Interviewer: The target is the CdiI immunity protein domain-containing protein, with this sequence: MKNELKNKILQNRDDSIEDTFCYSLFEKGFFYSNLIELMLENVEKYIYLAKNDIDIKDFLIWICQCVDQCFISHHDIDDYYIIKNYSSEIESKWINDWKKKLQSLI

The starting minibinder is: SREAMRELLAILSNVPEEKIEEFLDEIEELVESGNFTEEEVAKAVSRLARQVPELNPYLREIKDLVMEAFG

Computed backbone of the complex, before any changes:
């Protein structure tokens, strides 16, 4: 149960697993709100069971940096990367809600 | 170009060697398959930078050096 939850979270770092929040955003250019919300729920559950897991803390730092970069790249006219379902509401919710929750768990 | 390759490897000097090898293997595959384009190289650079976020300020420079070194 605990190891299964950790493995599910860390699948986001594996770019060969195509049904993750990270794959959809990084490789396909789609920010799926339901996928980040599910991922955040799993992180919250895992941290309740296993405080201070360095692999999960490193994951949280990593994902915040990577998603921030996706928005920077989306706005850069010289960058080929585009968030295909971009809206200012999605970016605002990332900055003001999802990222803050992830950072609070580091 | 040998100069571009040296500059590229200098930028990557703090990246673990196995990550550099994986990256260069990806670039070589693009060359061999005929898919060596700025867009595909930029995607490969972005994948490396996701593993090594310290590279994010250098994404365009790394892409340009790869295009010069392998082009």
């Amino acid at each position: 149960m605990k190891n299964e939850l950790k493995n599910k979270i860390l699948q986001n770092r594996d770019d060969s697993i195509e049904d993750t929040f990270c794959y959809s955003l990084f490789e396909k250019g789609f920010f799926y709100s339901n996928l980040i919300e599910l991922m955040l729920e799993n992180v919250e559950k895992y941290i309740y069971l296993a405080k201070n897991d360095i692999d999960i803390k490193d994951f949280l730092i990593w994902i915040c940096q990577c998603v921030d970069q996706c928005f920077i790249s989306h706005h850069d006219i010289d960058d080929y990367y585009i968030i295909k379902n971009y809206s200012s509401e999605i970016e605002s919710k990332w900055i003001n809600d999802w990222k803050k929750k992830l950072q609070s768990l580091i | 170009s040998r100069e571009a390759m040296r500059e590229l490897l200098a930028i990557l000097s703090n990246v673990p060697e196995e990550k550099i090898e994986e990256f260069l293997d990806e670039i070589e595959e693009l060359v061999e398959s005929g898919n060596f384009t700025e867009e595909e190289v930029a995607k490969a650079v972005s994948r490396l930078a996701r593993q090594v976020p310290e590279l994010n300020p250098y994404l365009r420079e790394i892409k340009d050096l790869v295009m010069e070194a392998f082009g």

Designer: Every structure and binding outcome here is predicted from a model of the interface, and none is measured.

Interviewer: The first trial puts tryptophan in place of Glu38, which sits in the binder's third helix, resting against the target's Tyr80 and hydrogen bonding to it. Is that likely to hurt the interaction?

Designer: Yes, it is predicted to hurt. The variant has no reliable placement on the target, so I can only suspect the loss of glutamate's hydrogen bond or the bulk of the ring. The starting design remains the parent, the best so far, on which the next trial builds.

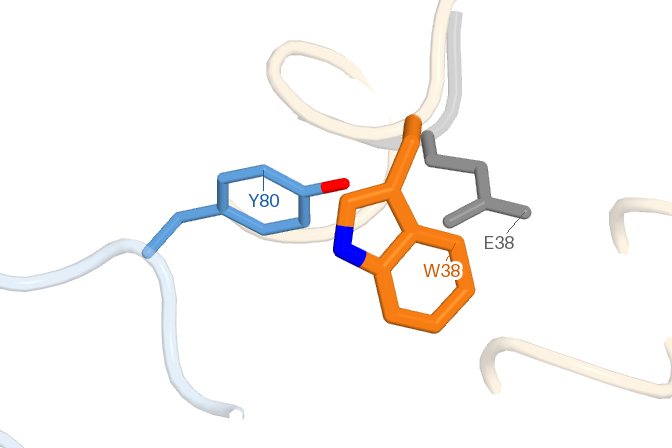
Tryptophan in place of binder Glu38 near target Tyr80, with the old side chain gray, the new one orange and the target blue. Each close-up shows one of several predicted models, with close polar atoms joined by dashes; only those that persist from model to model count as bonds in the text.

Interviewer: In the same helix, Arg47 forms a salt bridge with the target's Glu27. Is binding better with leucine in place of Arg47, or not?

Designer: Not better. It is predicted to be worse, and the bound arrangement is uncertain. Leucine has no charge to pair with Glu27, which probably accounts for the loss.

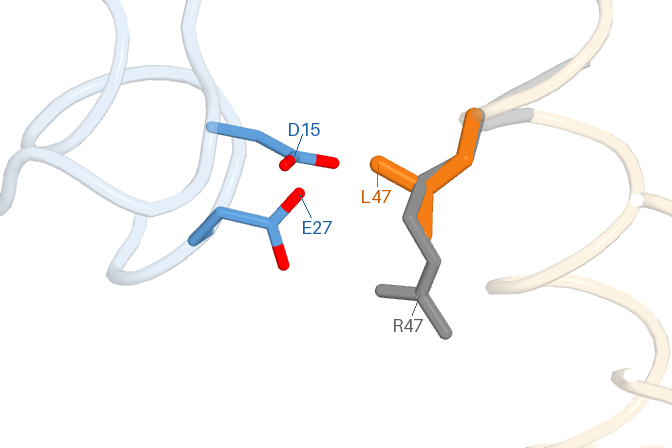
Leucine in place of binder Arg47, with target Asp15 and Glu27.

Interviewer: Ser46, also in the third helix, has no consistent contact with the target. Is histidine in place of Ser46 better, worse or the same as the parent?

Designer: Far better, by prediction. His46 hydrogen bonds to the target's Asp79 and lies against its Tyr81, while the binder's Ala42 now meets target Tyr80. The longer polar side chain seems to reach a loop that serine cannot. This variant becomes the parent.

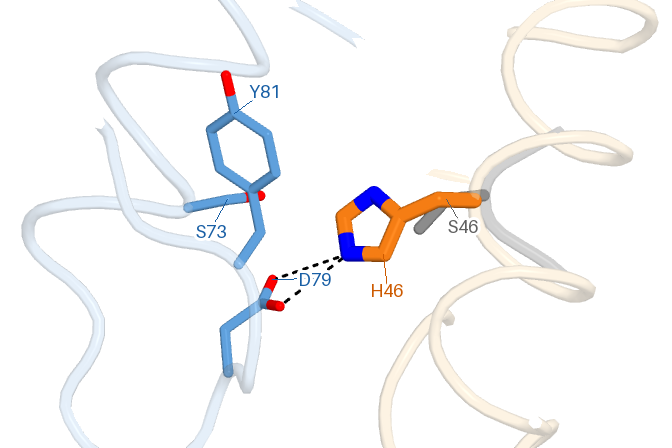
Histidine in place of binder Ser46, with target Ser73, Asp79 and Tyr81.

Interviewer: One helical turn along, Arg50 touches the target's Phe26 and Cys66, forms a salt bridge with its Glu27 and hydrogen bonds with its Trp62 through the backbone. With leucine in place of Arg50, would binding suffer?

Designer: Yes, predicted binding suffers badly, and no dependable complex emerges. Arginine offers both a long stem for packing and a charged tip. Leucine likely lacks the reach, and it cannot supply the charge.

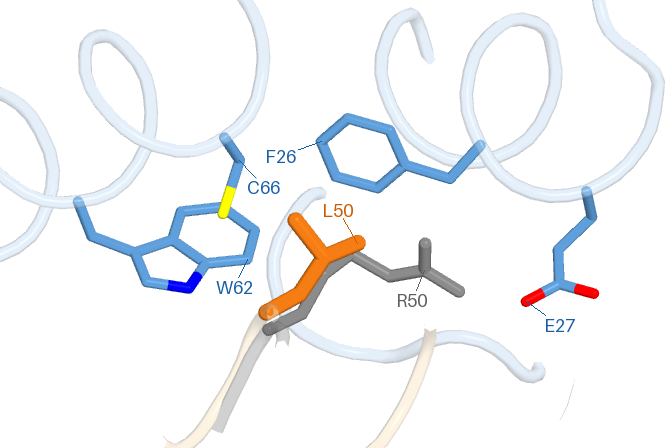
Leucine in place of binder Arg50, with target Phe26, Glu27, Trp62 and Cys66.

Interviewer: Back to the binder's Arg47, the other partner of target Glu27. If methionine in place of Arg47 were the only difference from the parent, would binding remain the same?

Designer: No, it is expected to fall sharply, with the binder's placement left in doubt. Methionine is longer and more flexible than leucine, yet neither can stand in for arginine, which points to the missing positive charge.

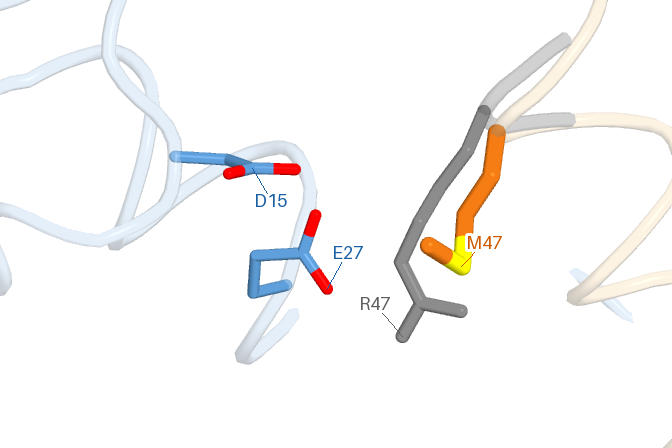
Methionine in place of binder Arg47, with target Asp15 and Glu27.

Interviewer: A quick check on arginine in place of Glu38, the binder's hydrogen-bond partner for target Tyr80: gain, loss or wash?

Designer: A large predicted loss. Arg38 still leans on Tyr80, but the hydrogen bond is gone, as is the contact between binder Ala42 and that tyrosine. Together with the tryptophan result, this suggests that the position needs a hydrogen-bond acceptor, which neither replacement side chain provides.

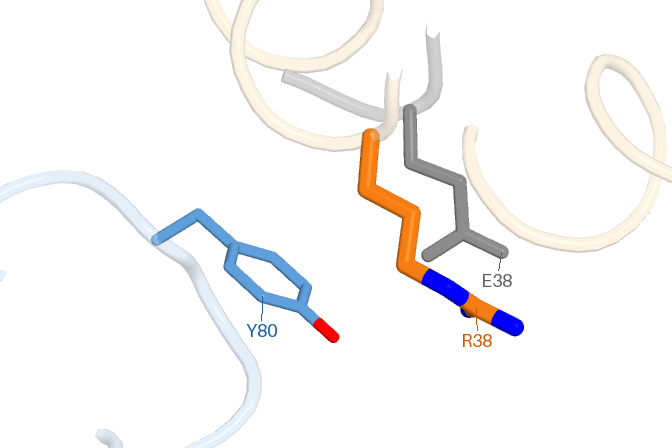
Arginine in place of binder Glu38, with target Tyr80.

Interviewer: Next is methionine in place of Arg50, where the binder meets the target's Phe26, Glu27, Trp62 and Cys66. Is that likely to weaken the interaction?

Designer: Yes, the prediction is much weaker binding, without a trustworthy arrangement of the two proteins. Methionine can mimic arginine's nonpolar stem, so I infer that packing alone is not enough beside the acidic Glu27.

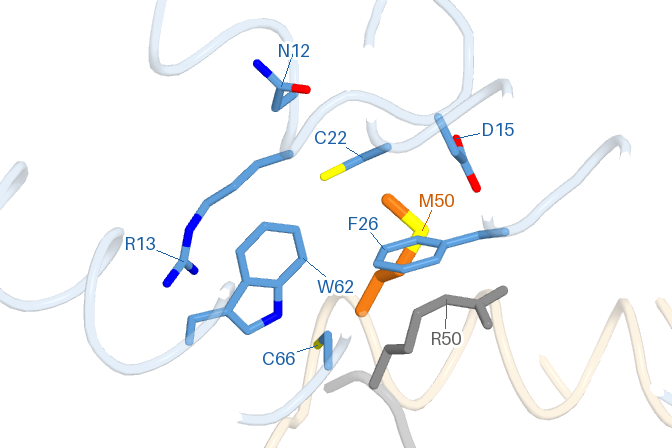
Methionine in place of binder Arg50, with target residues including Phe26, Trp62 and Cys66.

Interviewer: Asn56, in the loop between the binder's third and fourth helices, touches the target's Gln69. Does phenylalanine in place of Asn56 improve binding, or not?

Designer: It does, in the model. Phe56 keeps the Gln69 contact and adds the target's Gln65 and Cys66. A broad, flat ring probably covers this stretch of helix better than a small amide. It joins His46 in the new parent.

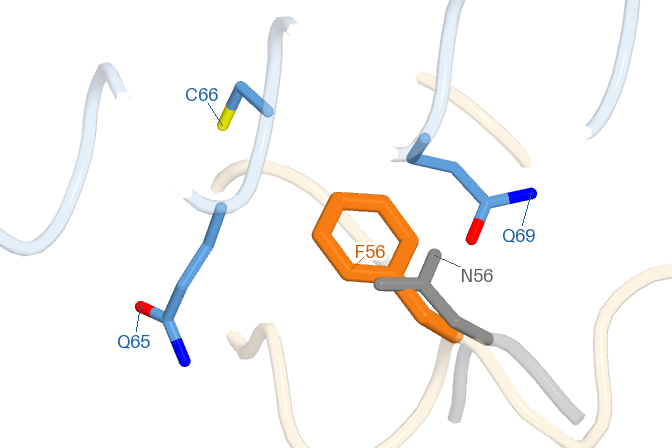
Phenylalanine in place of binder Asn56, with target Gln65, Cys66 and Gln69.

Interviewer: Now take that ring, lying across those three target residues, and put arginine in place of Phe56. Better, worse or the same?

Designer: Predicted binding is much worse. Arg56 reaches both target glutamines but misses Cys66. The patch appears to prefer a nonpolar face to a flexible, charged chain, so Phe56 stays.

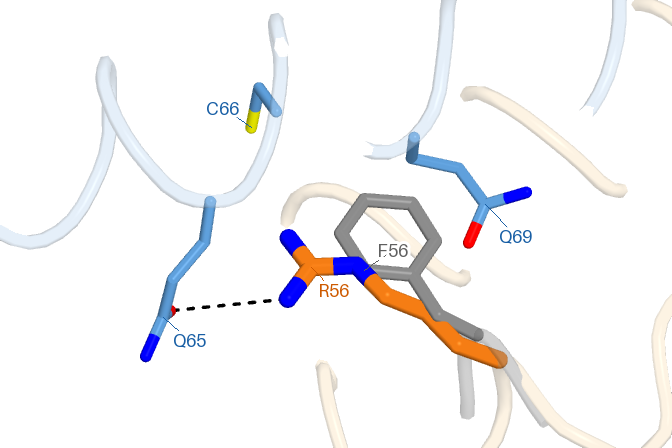
Arginine in place of binder Phe56, with target Gln65, Cys66 and Gln69.

Interviewer: In the same binder loop, Pro53 sits against the target's Gln65. Would binding suffer with lysine in place of Pro53?

Designer: Yes, it is predicted to suffer. Lys53 still touches Gln65, so the contacts do not explain it. Proline's rigidity may help hold the loop in shape.

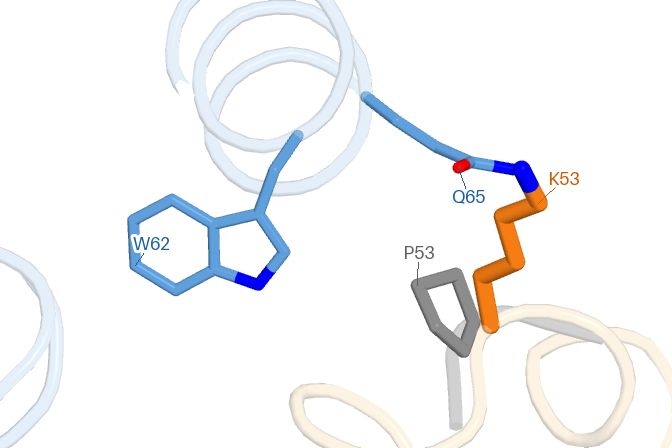
Lysine in place of binder Pro53, with target Trp62 and Gln65.

Interviewer: In the parent's fourth helix, Leu59 rests on the target's Gln69. With tyrosine in place of Leu59 as the only substitution, would binding stay the same?

Designer: No, computed binding drops steeply. Tyr59 touches and hydrogen bonds to target Asp79, and binder Arg60 gains a salt bridge with target Asp76. But position 59 leaves Gln69, and binder Phe56 loses target Gln65. The larger ring may disturb packing that is worth more than the new polar contacts.

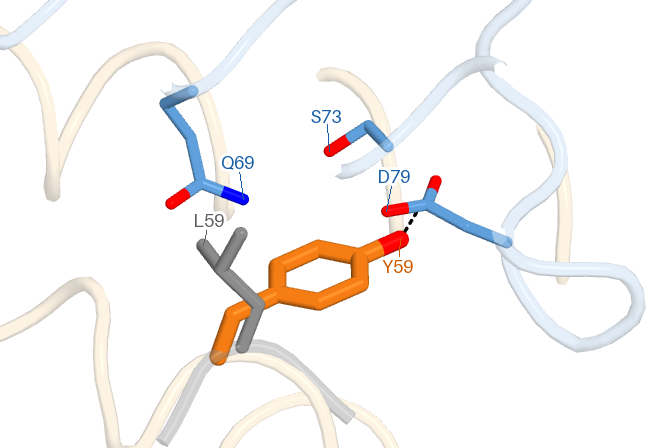
Tyrosine in place of binder Leu59, with target Gln69, Ser73 and Asp79.

Interviewer: Leucine in place of Arg50 comes up again, now in the parent carrying Phe56. The arginine still engages the target's Phe26, Glu27, Trp62 and Cys66. Gain, loss or wash?

Designer: A heavy predicted loss, again with no well-defined complex. The added packing from Phe56 apparently cannot make up for removing this arginine.

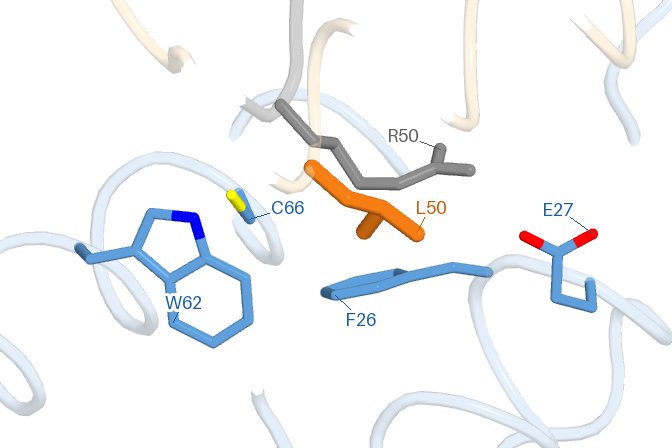
Leucine in place of binder Arg50, with target Phe26, Glu27, Trp62 and Cys66.

Interviewer: With those same contacts at stake, is proline in place of Arg50 likely to hurt?

Designer: Yes, severely, according to the prediction, and the binder's position cannot be trusted. Like leucine and methionine, proline cannot form the salt bridge. It also lacks a backbone amide hydrogen and may distort the third helix.

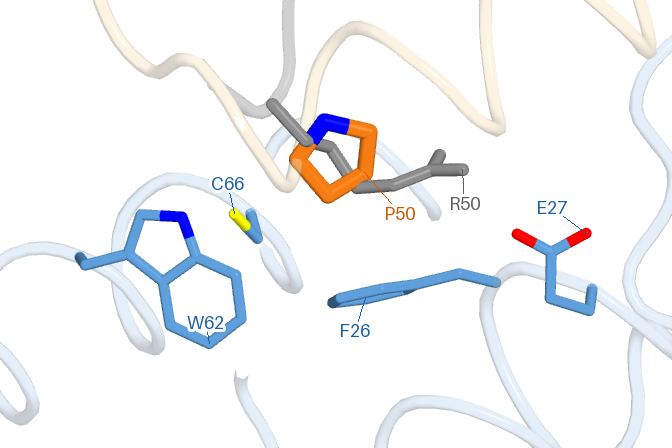
Proline in place of binder Arg50, with target Phe26, Glu27, Trp62 and Cys66.

Interviewer: Earlier in that helix, Glu39 lies against the target's Tyr80. Is binding better with leucine in place of Glu39, or not?

Designer: Not better; it is predicted to be about the same. Leu39 keeps the contact, and the binder's Lys43 and His46 now touch Tyr80 too, with no clear benefit. The charge at position 39 seems dispensable, though the parent keeps Glu39.

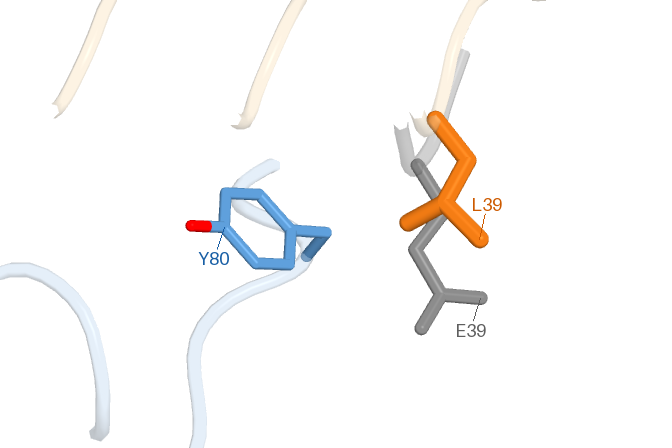
Leucine in place of binder Glu39, with target Tyr80.

Interviewer: Lys63, in the binder's fourth helix, makes no lasting contact with the target. Is arginine in place of Lys63 better, worse or the same as the parent?

Designer: Better, the prediction says. Arg63 forms a salt bridge with the target's Asp78 and hydrogen bonds to its backbone, although binder His46 loses its contact with target Tyr81. Since the charge is unchanged, the gain likely comes from arginine's reach and its forked tip, which can donate several hydrogen bonds. The parent now carries Arg63 too.

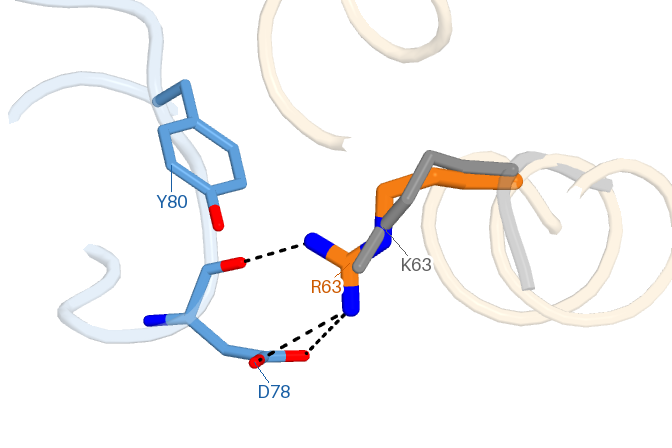
Arginine in place of binder Lys63, with target Asp78 and Tyr80.

Interviewer: Returning to the binder's Leu59, on target Gln69, would binding suffer with alanine in place of Leu59?

Designer: Yes, it is expected to suffer greatly. Ala59 has no stable contact, and the effect spreads: binder Ala42 leaves target Tyr80, binder His46 loses its hydrogen bond to target Asp79, and binder Phe56 leaves target Gln65. With both tyrosine and alanine faring poorly, leucine seems to have the size that seats its neighbours.

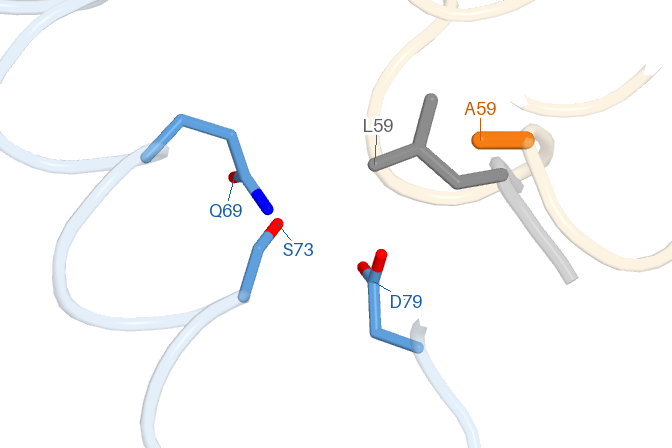
Alanine in place of binder Leu59, with target Gln69, Ser73 and Asp79.

Interviewer: Next door, Arg60 lies against the target's Asp78 and forms a salt bridge with it. If methionine in place of Arg60 were the only difference, would binding remain the same?

Designer: Yes, roughly the same in the model. Met60 gives up the salt bridge but touches both Asp78 and Asp79 on the target. Perhaps binder Arg63 already supplies enough charge there. The parent keeps Arg60.

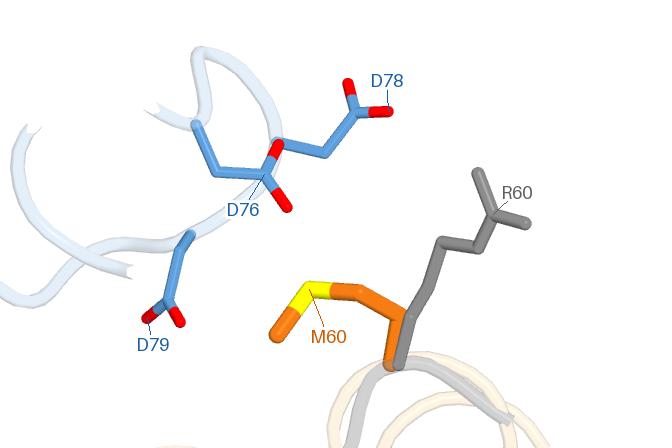
Methionine in place of binder Arg60, with target Asp76, Asp78 and Asp79.

Interviewer: Ala42, in the binder's third helix, sits against the target's Tyr80. Leucine in place of Ala42: gain, loss or wash?

Designer: A large loss is predicted. Leu42 touches target Asp79 as well as Tyr80, but binder Glu38 loses its hydrogen bond to Tyr80, and binder Arg60 its salt bridge with target Asp78. The extra bulk probably pushes the target loop out of its close fit, so Ala42 stays.

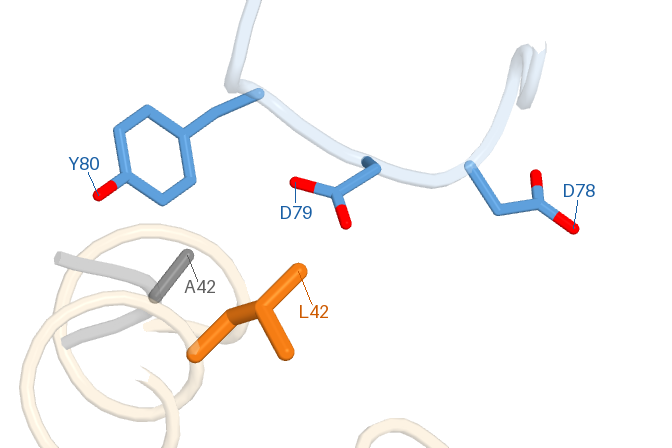
Leucine in place of binder Ala42, with target Asp78, Asp79 and Tyr80.

Interviewer: Which design is best overall?

Designer: The one with histidine in place of Ser46, phenylalanine in place of Asn56 and arginine in place of Lys63. It is predicted to bind far better than the start, and its interface is modelled with confidence. Its sequence is: SREAMRELLAILSNVPEEKIEEFLDEIEELVESGNFTEEEVAKAVHRLARQVPELFPYLREIRDLVMEAFG

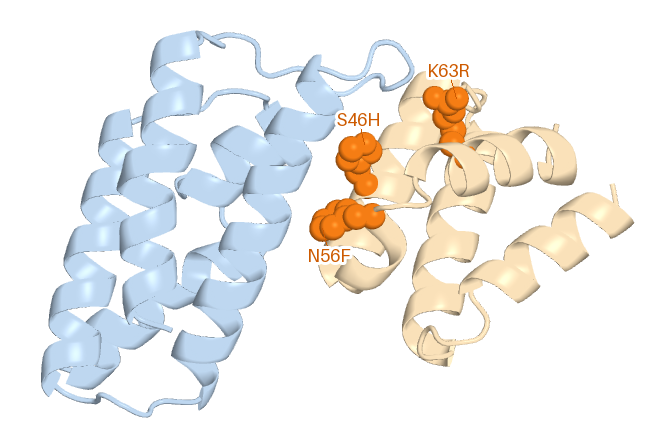
The whole final complex, with the target pale blue, the binder pale orange and the side chains that differ from the start as orange spheres.

Interviewer: What does this target want from a binder?

Designer: Against the target's helices, the predictions favor arginines at binder positions 47 and 50, both paired with target Glu27. They also favor an aromatic ring at binder position 56, across target Gln65, Cys66 and Gln69, supported by proline at 53 and a medium-sized nonpolar side chain, leucine, at 59.

Along the target's loop, they favor well-placed polar groups: binder Glu38 for target Tyr80, binder His46 for target Asp79 and binder Arg63 for target Asp78, with a small alanine at binder position 42. Binder positions 39 and 60 look more forgiving, accepting leucine and methionine respectively with little predicted change.

The predictions argue against removing the charge at binder position 47 or 50, giving up the hydrogen bond at 38, putting long basic side chains at 53 or 56, enlarging 42, or making 59 much larger or smaller. Extra contacts are a poor trade when the bulk that makes them displaces the surrounding fit.